The target is endoribonuclease YbeY from Pseudomonadota, an enzyme that helps mature bacterial ribosomal RNA; the sequence shown may be one domain of it.

Target sequence: MSDNLLIDVQFADDLADTVSKSLPTQDTISQWLKLAYSLANDSLALEQQKSNDLLPELSIRIVSIEESQSLNAQYRGKDEPTNVLSFESDLPDFVPSAFLGDLVICAQIVANEALEQQKTLEHHWAHMCIHGMLHLMGLDHIQDADAHEMESLEITILAKLGIDDPYQIS

The site combines greasy and charged surface. L71, F87, L91, F94, V95, P96, F99 and V104 offer nonpolar contact. Around them lie the acidic residues D8, E57, E67, E88, D90, D102 and D140, the basic R61 and R76, and the histidines H131, H135 and H141.

The binder is a 70-residue minibinder.

Starting design: MSLLDRFIDDDDDDDDDDDFFRALQRRLRVRRSLYRKLYDYLEEQGISADERVAIIILYAILNPPKVYSF

In silico complex, binder last:
């Protein structure tokens, strides 16, 4: 599982002190993303993984409400913060890289949602990271059939971490 | 620290900064890893640091990414 994925973790400079002290570590985030990548590859039988001999990579940036809102407005036309934004890789084809894309996660929104949904902060962080990772790998929950497949895989990955199904109603 | 990183992280106290410049920095910052890969590739092709940054800025402006939300 280790060294199957290169991950660039970035923490914004403007995070509130209370939020900063409750963040998952870079190592924990990396473990979640590597697990999701490994299990998703097994499930999807992705052909492109080994044909390039390039190690896949992604970046994840943890941001403030202000930065999330600005990005969501700029790219999706919604002037509000959101929990996760996924940016597809659009490197030119002539650049030799297996870059999957970028994730942007708003720490305060994740914290607010965990409280509202009565989840531990760590469990909700894991779900947001795993969801974003599967999105970068080409899964898309907008269509009903794809959403069912994506949710089933998320449940499987979270179960390996000892985390209950995030989609069930208590 | 590359010239790209210095452009992205420039915390200039100049009050003349406009909304365009800050929006551009935000675009480059959120996608720093992608643009570093392009920057490194252009370096391998012998392109100067100033030209690499200019090319990346133009590429970022002309190629808006596909973005998804949960």
């Amino acid at each position: 599982m280790s060294d199957n994925l290169l991950i660039d973790v970035q923490f914004a400079d403007d995070l509130a002190d209370t939020v900063s002290k409750s963040l998952p570590t870079q190592d924990t985030i990396s473990q979640w993303l590597k697990l999701a990548y490994s299990l998703a590859n097994d499930s999807l039988a992705l052909e492109q993984q080994k044909s390039n001999d390039l190690l896949p990579e992604l970046s994840i940036r943890i941001v403030s409400i202000e930065e999330s809102q600005s990005l969501n407005a700029q790219y999706r036309g919604k002037d509000e913060p959101t929990n996760v934004l996924s940016f597809e890789s659009d490197l030119p084809d002539f650049v030799p890289s297996a870059f999957l894309g970028d994730l942007v996660i708003c720490a305060q929104i994740v914290a607010n949602e965990a409280l509202e949904q009565q989840k531990t902060l760590e469990h909700h962080w894991a779900h947001m990271c795993i969801h974003g990772m599967l999105h970068l790998m080409g899964l898309d929950h907008i269509q009903d059939a794809d959403a069912h497949e994506m949710e089933s895989l998320e449940i499987t990955i979270l179960a390996k971490l000892g985390i209950d199904d995030p989609y069930q109603i208590s | 620290m590359s010239l790209l990183d210095r452009f992205i992280d420039d915390d200039d106290d100049d009050d003349d900064d406009d909304d365009f410049f800050r929006a551009l920095q935000r675009r480059l910052r959120v996608r720093r890893s992608l643009y570093r890969k392009l920057y490194d590739y252009l370096e391998e092709q012998g392109i100067s640091a100033d030209e690499r940054v200019a090319i990346i800025i133009l590429y970022a402006i002309l190629n808006p990414p596909k973005v998804y939300s949960f």

Its helix 2 crosses the site, with R31 and K37 facing target acids and Y41 near F94. Its only strand, residues 66 to 69, runs beside the target strand containing L85 to E88, and F70 ends the chain. Each design below changes the parent, meaning the best design so far. Structures and outcomes alike are computed: no measurement has confirmed the direction of any binding change.

## Design 1: positions 26, 30, 31 and 70

The changes are R to F at position 26, V to T at position 30, R to K at position 31 and F to Y at position 70. In the parent, R26 lies against the target's S70 and L71 and hydrogen-bonds to Q74; V30 covers L71 and F87. R31 forms salt bridges with D90 and D102, and F70 sits among H127, M128 and H131.

Judged against the parent, the four-change variant's predicted hold on the target is looser, so the parent stays. F26 loses the bond to Q74, and K31 keeps its salt bridge with D90 but not D102. Y70 gains a hydrogen bond to the target's Y167. The weakened charge pairing at 31 may contribute.

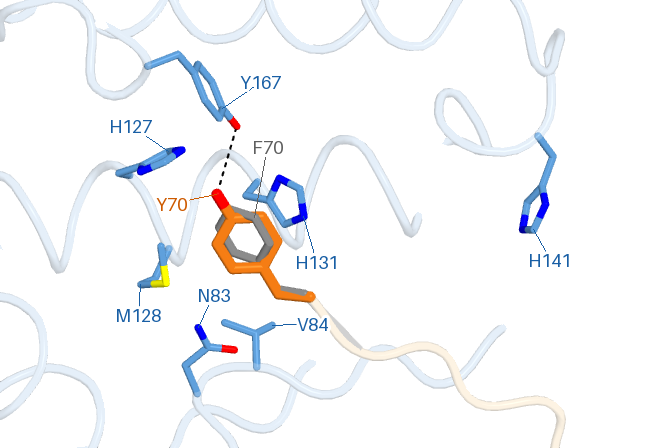
F to Y at position 70, old side chain gray and new one orange, with the target's V84, H131 and Y167 among the residues in blue. Each close-up shows one of several predicted models, with close polar atoms joined by dashes; the text follows the consensus of the predictions, so the two can differ.

## Design 2: positions 30, 31, 64 and 70

The same parent takes V to G at position 30, R to Q at position 31, P to R at position 64 and F to H at position 70. V30, R31 and F70 make the contacts just described, while P64 only skims the target's D90.

Looking at these four changes, the predicted binding verdict is unfavorable, and the parent is kept. G30 has little contact left. Q31 hydrogen-bonds to D90 but has neither salt bridge, and R64 gains no firm contact. H70 still meets H127, M128 and H131. An uncharged Q cannot replace R's charge pairing, which may be part of the reason.

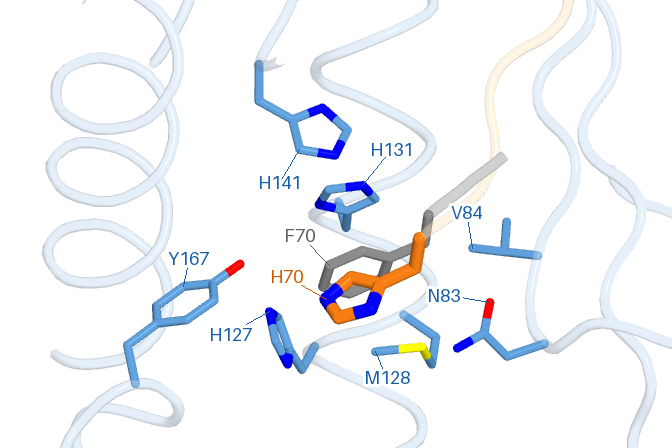
F to H at position 70, shown with the target's N83, H127, M128 and H131.

## Design 3: positions 23, 31, 59 and 68

Here the changes are A to H at position 23, R to K at position 31, Y to L at position 59 and Y to R at position 68. A23 is close to the target's Q74 without firm contact. Y59 hydrogen-bonds to the backbone of D90 and rests on P92. Y68 hydrogen-bonds to E88, touches H135 and pairs backbone to backbone with S86.

It seems that this set, when placed in the parent, is unfavorable to binding in the prediction; nothing is carried forward. H23 contacts Q74, and R68 forms a salt bridge with E88. But K31 loses its salt bridge with D90, and L59 merely grazes P92. Those losses may outweigh the gains.

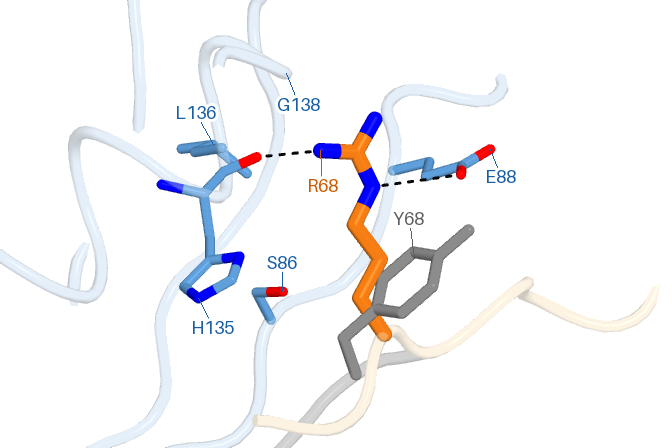
Y to R at position 68, shown with the target's S86, E88 and H135.

## Design 4: position 69

One change is made: S to D at position 69. S69 touches the target's R76 and hydrogen-bonds to T82 and to the backbone of V84.

Judged against the parent, the S to D variant's hold on the target is predicted to be neither firmer nor looser, and the parent stays. D69 gives up both hydrogen bonds and forms a salt bridge with R76. The backbone pairing between F70 and the target's V84 also disappears. One attraction between opposite charges may offset these losses.

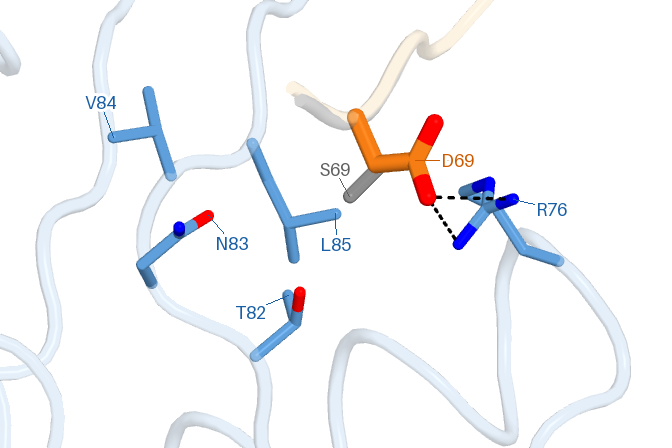
S to D at position 69, shown with the target's R76, T82 and V84.

## Design 5: positions 23, 33, 34 and 68

The changes are A to L at position 23, S to V at position 33, L to M at position 34 and Y to R at position 68. S33 hydrogen-bonds to the target's D8 and touches F99, while L34 lies against D90, L91 and F99. A23 and Y68 are as described in design 3.

Looking at this set, the predicted binding verdict is favorable, and all four changes enter the new parent. L23 now rests on Q74. V33 reaches D8, E57, S59 and F99, and M34 adds S89. R68 keeps its backbone pairing with S86 and forms a salt bridge with D140. Broader nonpolar contact and a new charge pair may both help, but the set cannot be divided into individual credits.

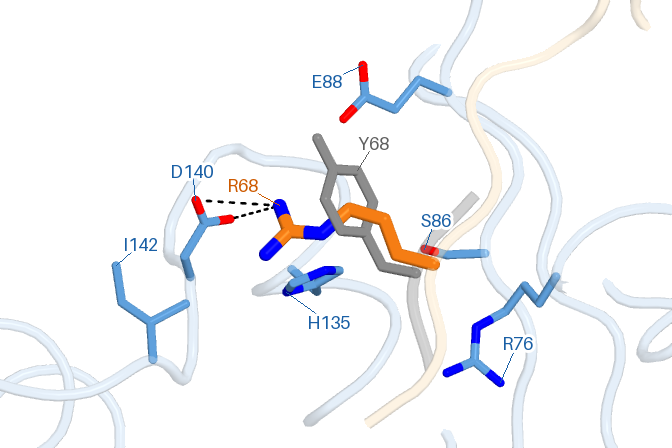
Y to R at position 68, shown with the target's S86, E88 and D140.

## Design 6: positions 25, 34, 60 and 68

The new parent takes Q to L at position 25, M to L at position 34, A to I at position 60 and R to Y at position 68. Q25 and A60 have no steady contact with the target. M34 and R68 make the contacts gained in design 5.

It seems that these changes, when placed in the parent, are unfavorable to binding in the model, so all are dropped. L34 no longer reaches D90. Y68 touches E88, H135 and H141 but lacks the salt bridge with D140. Elsewhere, L23 lets go of Q74 and R26 of S70 and L71. The contacts do not single out a cause.

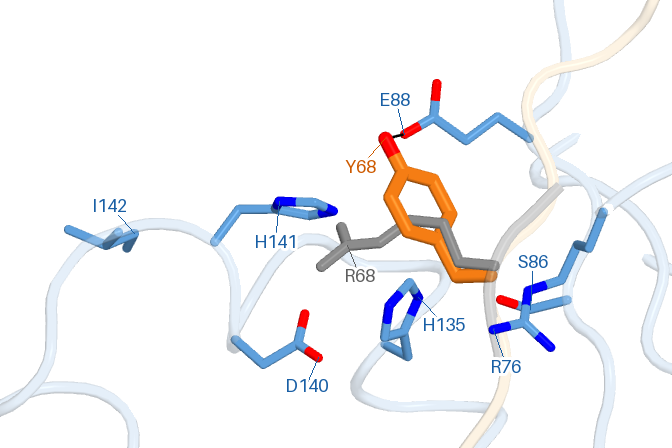
R to Y at position 68, shown with the target's E88, H135, D140 and H141.

## Design 7: position 26

The only change is R to E at position 26, which reverses the charge. In this parent, R26 hydrogen-bonds to the target's S70 and touches L71.

Judged against the parent, the R to E variant's predicted hold on the target is neither firmer nor looser, and the parent remains. E26 keeps both contacts but sits near E67, which has the same charge. The retained contacts may balance that mild repulsion.

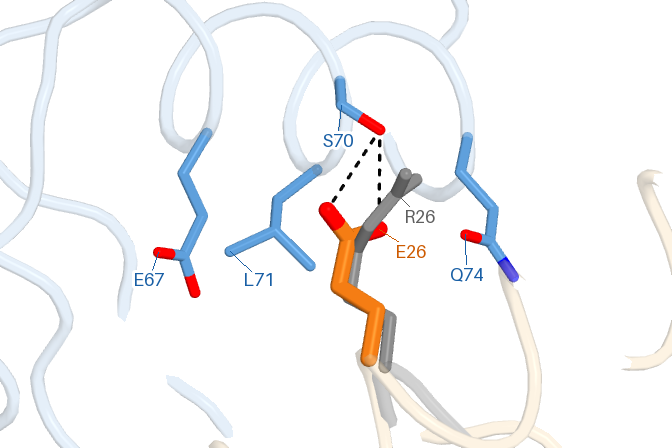
R to E at position 26, shown with the target's E67, S70 and L71.

## Design 8: position 41

Y to W at position 41 is tested alone. Y41, near the end of helix 2, lies against the target's F94, V95 and P96.

Looking at Y to W, the predicted binding verdict is neutral, and Y stays in the parent. W41 still covers F94 and V95 but loses P96. Another large aromatic side chain probably suits this nonpolar patch about equally well.

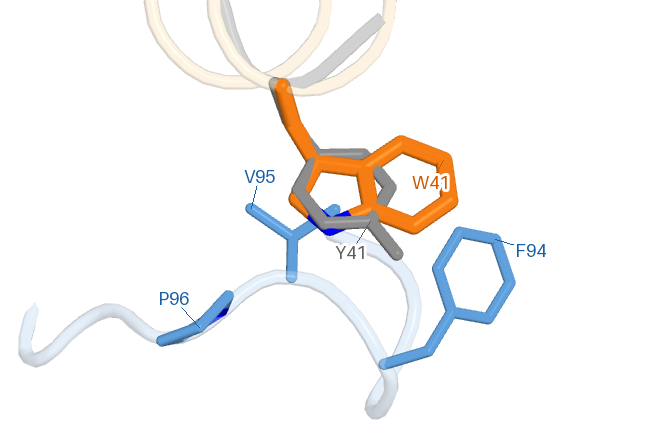
Y to W at position 41, shown with the target's F94, V95 and P96.

## Design 9: positions 26, 65, 68 and 70

The parent takes R to T at position 26, P to E at position 65, R to M at position 68 and F to W at position 70. P65 rests on the target's Y75 and F87. F70 now touches V84, H131, G132 and H135, and R68 pairs with D140.

It seems that this set, when placed in the parent, is unfavorable to binding by prediction, and the parent is unchanged. T26 has little contact left. E65 hydrogen-bonds to Y75 but loses F87 and sits near the like-charged D90. M68 has no salt bridge, although W70 gains a hydrogen bond to H131. Poorer charge matching at 65 and 68 is a plausible reason.

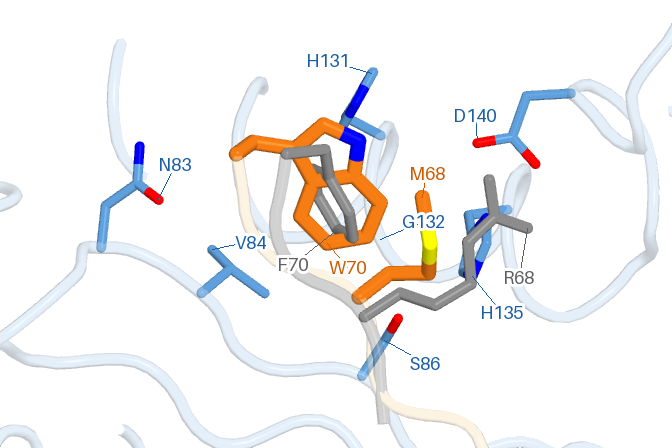
F to W at position 70 and R to M at position 68, shown with the target's S86, H131, H135 and D140.

## Design 10: positions 23, 26, 68 and 69

The changes are L to A at position 23, R to Q at position 26, R to Y at position 68 and S to G at position 69. L23 rests on the target's Q74, R26 holds S70 and L71, R68 pairs with D140, and S69 bonds to T82 and the V84 backbone.

Judged against the parent, this variant's hold on the target is expected to be neither firmer nor looser, so none of the set is kept. A23 and G69 retain only slight contact. Q26 hydrogen-bonds to both S70 and Q74, and Y68 hydrogen-bonds to E88. These bonds may make up for what is lost.

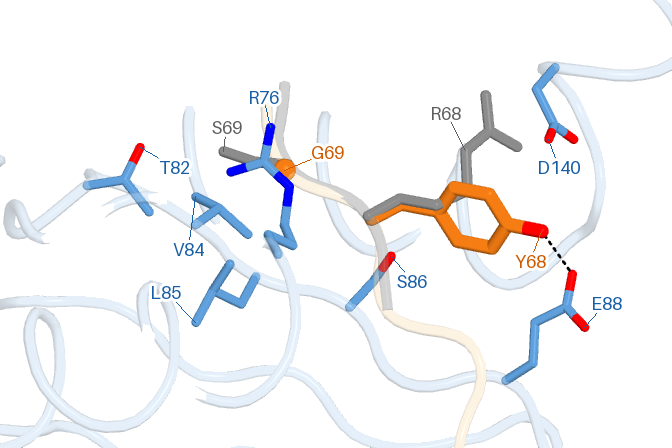
R to Y at position 68 and S to G at position 69, shown with the target's R76, T82, E88 and D140.

## Design 11: position 32

R to T at position 32 is the only change. R32, on helix 2, makes just a glancing contact with the target's Q10.

Looking at R to T, the predicted binding verdict is unfavorable, and R32 stays. T32 has no steady contact. L23 also loses Q74, while R26 loses S70 and L71. The small direct loss does not explain the result by itself; the losses farther along the helix may share in it.

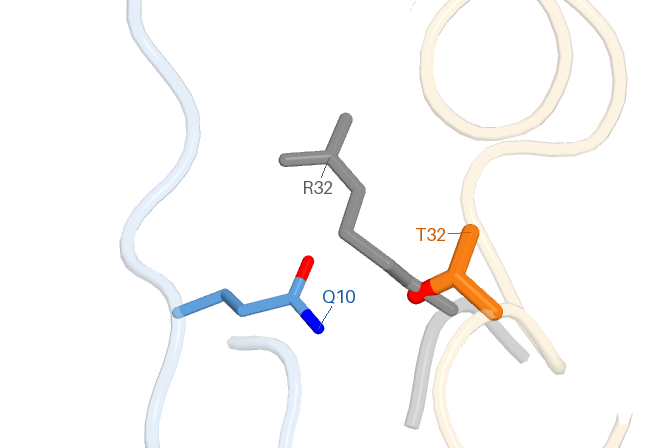
R to T at position 32, shown with the target's Q10.

## Design 12: positions 32, 34, 67 and 68

The changes are R to Q at position 32, M to I at position 34, V to R at position 67 and R to M at position 68. V67 nestles against the target's Y75, R76, L85 and F87. The other three make the contacts already described.

It seems that this set, when placed in the parent, is strongly unfavorable to binding in the prediction, and the parent stays. The model cannot place this binder with confidence, so no new contacts can be read. A large, charged R in V67's place, close to the target's own R76, is a plausible contributor, but it is not isolated.

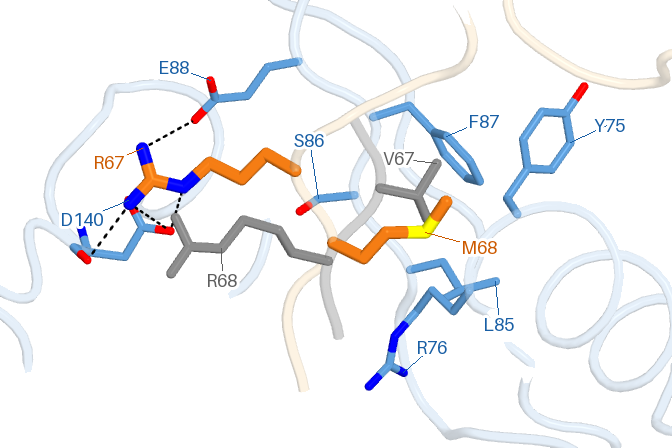
R to M at position 68 and V to R at position 67, shown with the target's Y75, R76, L85 and F87.

## Design 13: position 27

A single change, R to E at position 27, again reverses a charge. R27 hydrogen-bonds to the target's Y75 and rests against it.

Judged against the parent, the R to E variant's predicted hold on the target is firmer, and E27 enters the new parent. E27 makes the same two kinds of contact with Y75. Elsewhere, R31 loses a hydrogen bond to the backbone of F87, and F70 loses G132. The listed contacts therefore do not explain the gain.

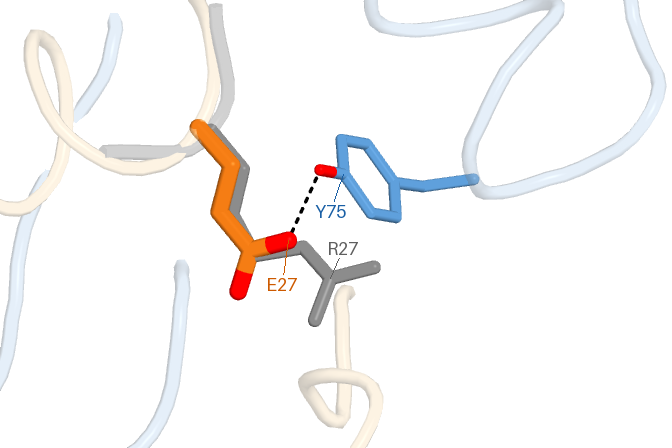
R to E at position 27, shown with the target's Y75.

## Design 14: position 41

Position 41 is changed again, now from Y to L. Y41 still covers the target's F94, V95 and P96.

Looking at Y to L, the predicted binding verdict is unfavorable, and the parent keeps Y41. L41 touches F94 and V95 but not P96, and nearby L38 loses P92. W41 also lost P96 without a predicted penalty, so the smaller, nonaromatic side chain is the likelier reason.

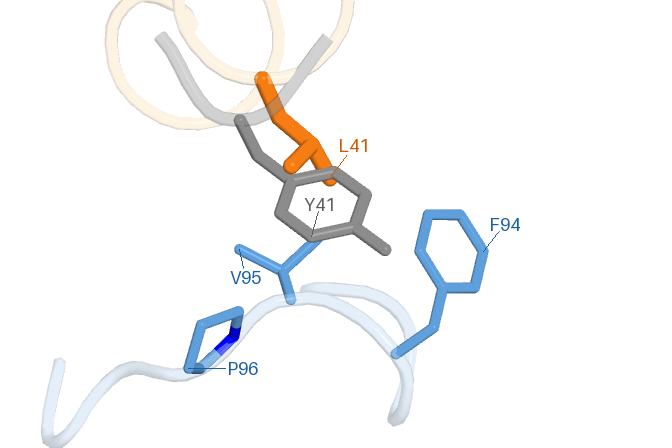
Y to L at position 41, shown with the target's F94, V95 and P96.

## Design 15: positions 23, 27, 34 and 70

The parent takes L to S at position 23, E to I at position 27, M to R at position 34 and F to S at position 70. L23 rests on the target's Q74, E27 holds Y75, M34 covers S89, D90, L91 and F99, and F70 touches H131 and H135.

It seems that these changes, when placed in the parent, are strongly unfavorable to binding by prediction, and none is kept. S23 hardly meets Q74, and I27 loses the hydrogen bond to Y75. R34 gains a salt bridge with D90. S70 bonds to N83 but loses H135. Small, polar S in place of larger nonpolar side chains at 23 and 70 may contribute.

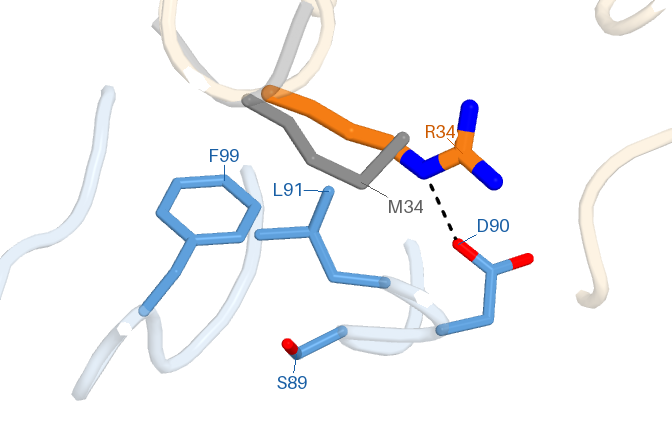
M to R at position 34, shown with the target's S89, D90, L91 and F99.

## Design 16: positions 23, 31, 37 and 70

The changes are L to I at position 23, R to H at position 31, K to A at position 37 and F to M at position 70. R31 forms salt bridges with the target's D90 and D102. K37 has one with E57 and also covers L91 and F99.

Judged against the parent, this variant's predicted hold on the target is much looser, so the parent stays. I23 has no steady contact. H31 hydrogen-bonds to the backbones of F87 and E88, but all three salt bridges at 31 and 37 are gone. M70 still meets H131 and H135. Losing that much charge pairing is a likely contributor.

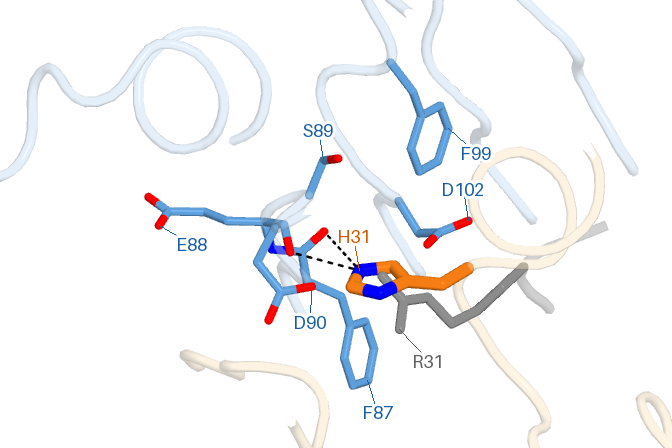
R to H at position 31, shown with the target's F87, E88, D90 and D102.

## Design 17: positions 37, 59, 66 and 68

The changes are K to Q at position 37, Y to W at position 59, K to E at position 66 and R to H at position 68. K66 pairs backbone to backbone with the target's E88, and R68 now has salt bridges with both E88 and D140. K37 and Y59 are as described.

Looking at this set, the predicted binding verdict is neutral, and the parent is unchanged. Q37 hydrogen-bonds to E57 and S97. W59 covers D90, L91 and P92, and H68 hydrogen-bonds to E88. E66 keeps its backbone pairing despite sitting near like-charged E88. New hydrogen bonds and aromatic contact may offset the lost salt bridges.

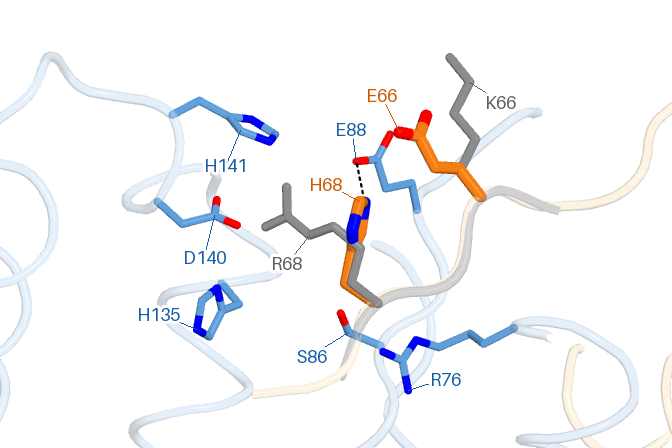
R to H at position 68 and K to E at position 66, shown with the target's S86, E88 and D140.

## Design 18: positions 27, 30, 67 and 70

The parent takes E to A at position 27, V to T at position 30, V to I at position 67 and F to Y at position 70. V30 now covers the target's L71, F87 and V104; E27, V67 and F70 are as described.

It seems that this set, when placed in the parent, is unfavorable to binding in the model, and it is set aside. A27 loses its firm hold on Y75, and T30 loses V104. I67 keeps all four of V67's neighbors, while Y70 loses H135. Weaker contact at 27 and 30 may contribute.

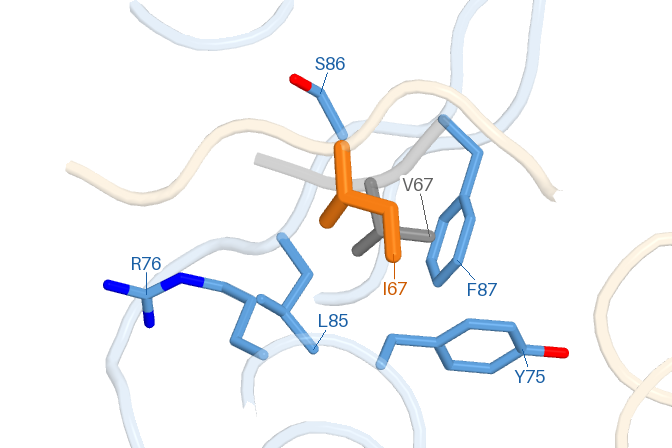
V to I at position 67, shown with the target's Y75, R76, L85 and F87.

## Design 19: position 70

F to M at position 70 is tested alone. F70 rests on the target's H131 and H135.

Judged against the parent, the F to M variant's hold on the target is predicted to be neither firmer nor looser, and F70 stays. M70 pairs through its backbone with V84 and touches V84 and H131, but not H135. M is also sizeable and nonpolar, which may be why the change costs little.

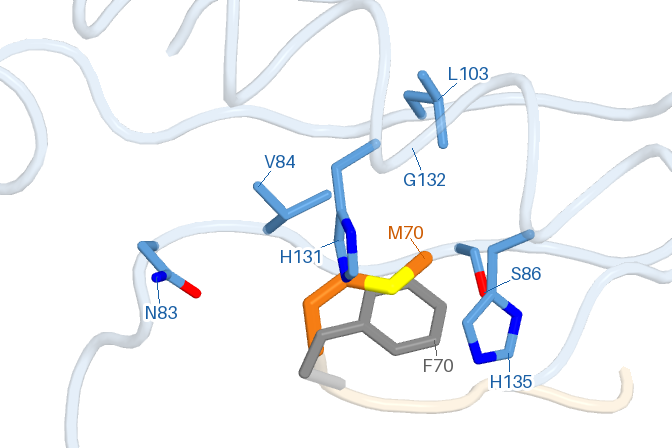
F to M at position 70, shown with the target's V84, H131 and H135.

## The best design

The overall best is design 13. It carries L23, E27, V33, M34 and R68, and it is predicted to bind far better than the starting design.

Final design: MSLLDRFIDDDDDDDDDDDFFRLLQRELRVRRVMYRKLYDYLEEQGISADERVAIIILYAILNPPKVRSF

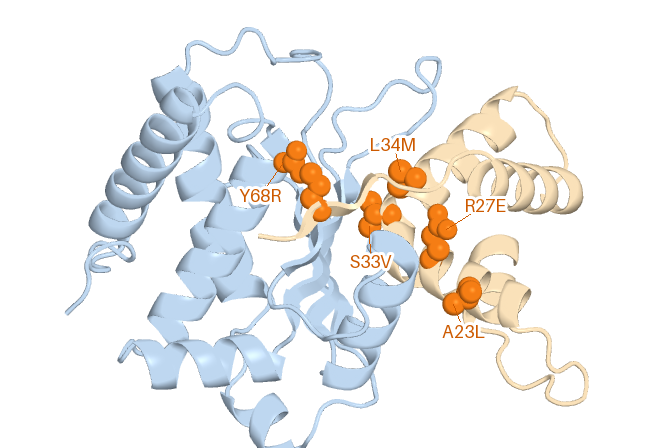
The whole final complex, with the target pale blue, the binder pale orange and the side chains that differ from the start as orange spheres.

## What this target wants from a binder

The predictions favor a helix that matches both the acids and the greasy patches. At 31, R pairs with the target's D90 and D102; K, Q and H all appeared in weaker designs, though always with other changes. At 37, K pairs with E57. Q was tolerated there within a neutral set, while A appeared in a much weaker one.

Single changes give the clearest lessons. Position 41 favors a large aromatic side chain against F94 and V95: W matches Y, but L does not. Position 32 favors R over T, and 27 favors E over R, although the contacts explain neither preference well. Position 26 tolerates E, and 70 accepts M in place of F.

Nonpolar side chains suit 30, facing L71 and F87, and 67, facing Y75, L85 and F87. G or T at 30 and R at 67 are best avoided, though each was tested only alongside other changes. L23, V33, M34 and R68 arrived together, so their separate value is unknown. Position 68 is particularly uncertain, since sets containing Y or H there could still be neutral.

Along the edge strand, the predictions favor keeping the backbone pairing with S86 and E88. They also caution against removing several salt bridges at once, or placing a negative charge at 65, near D90.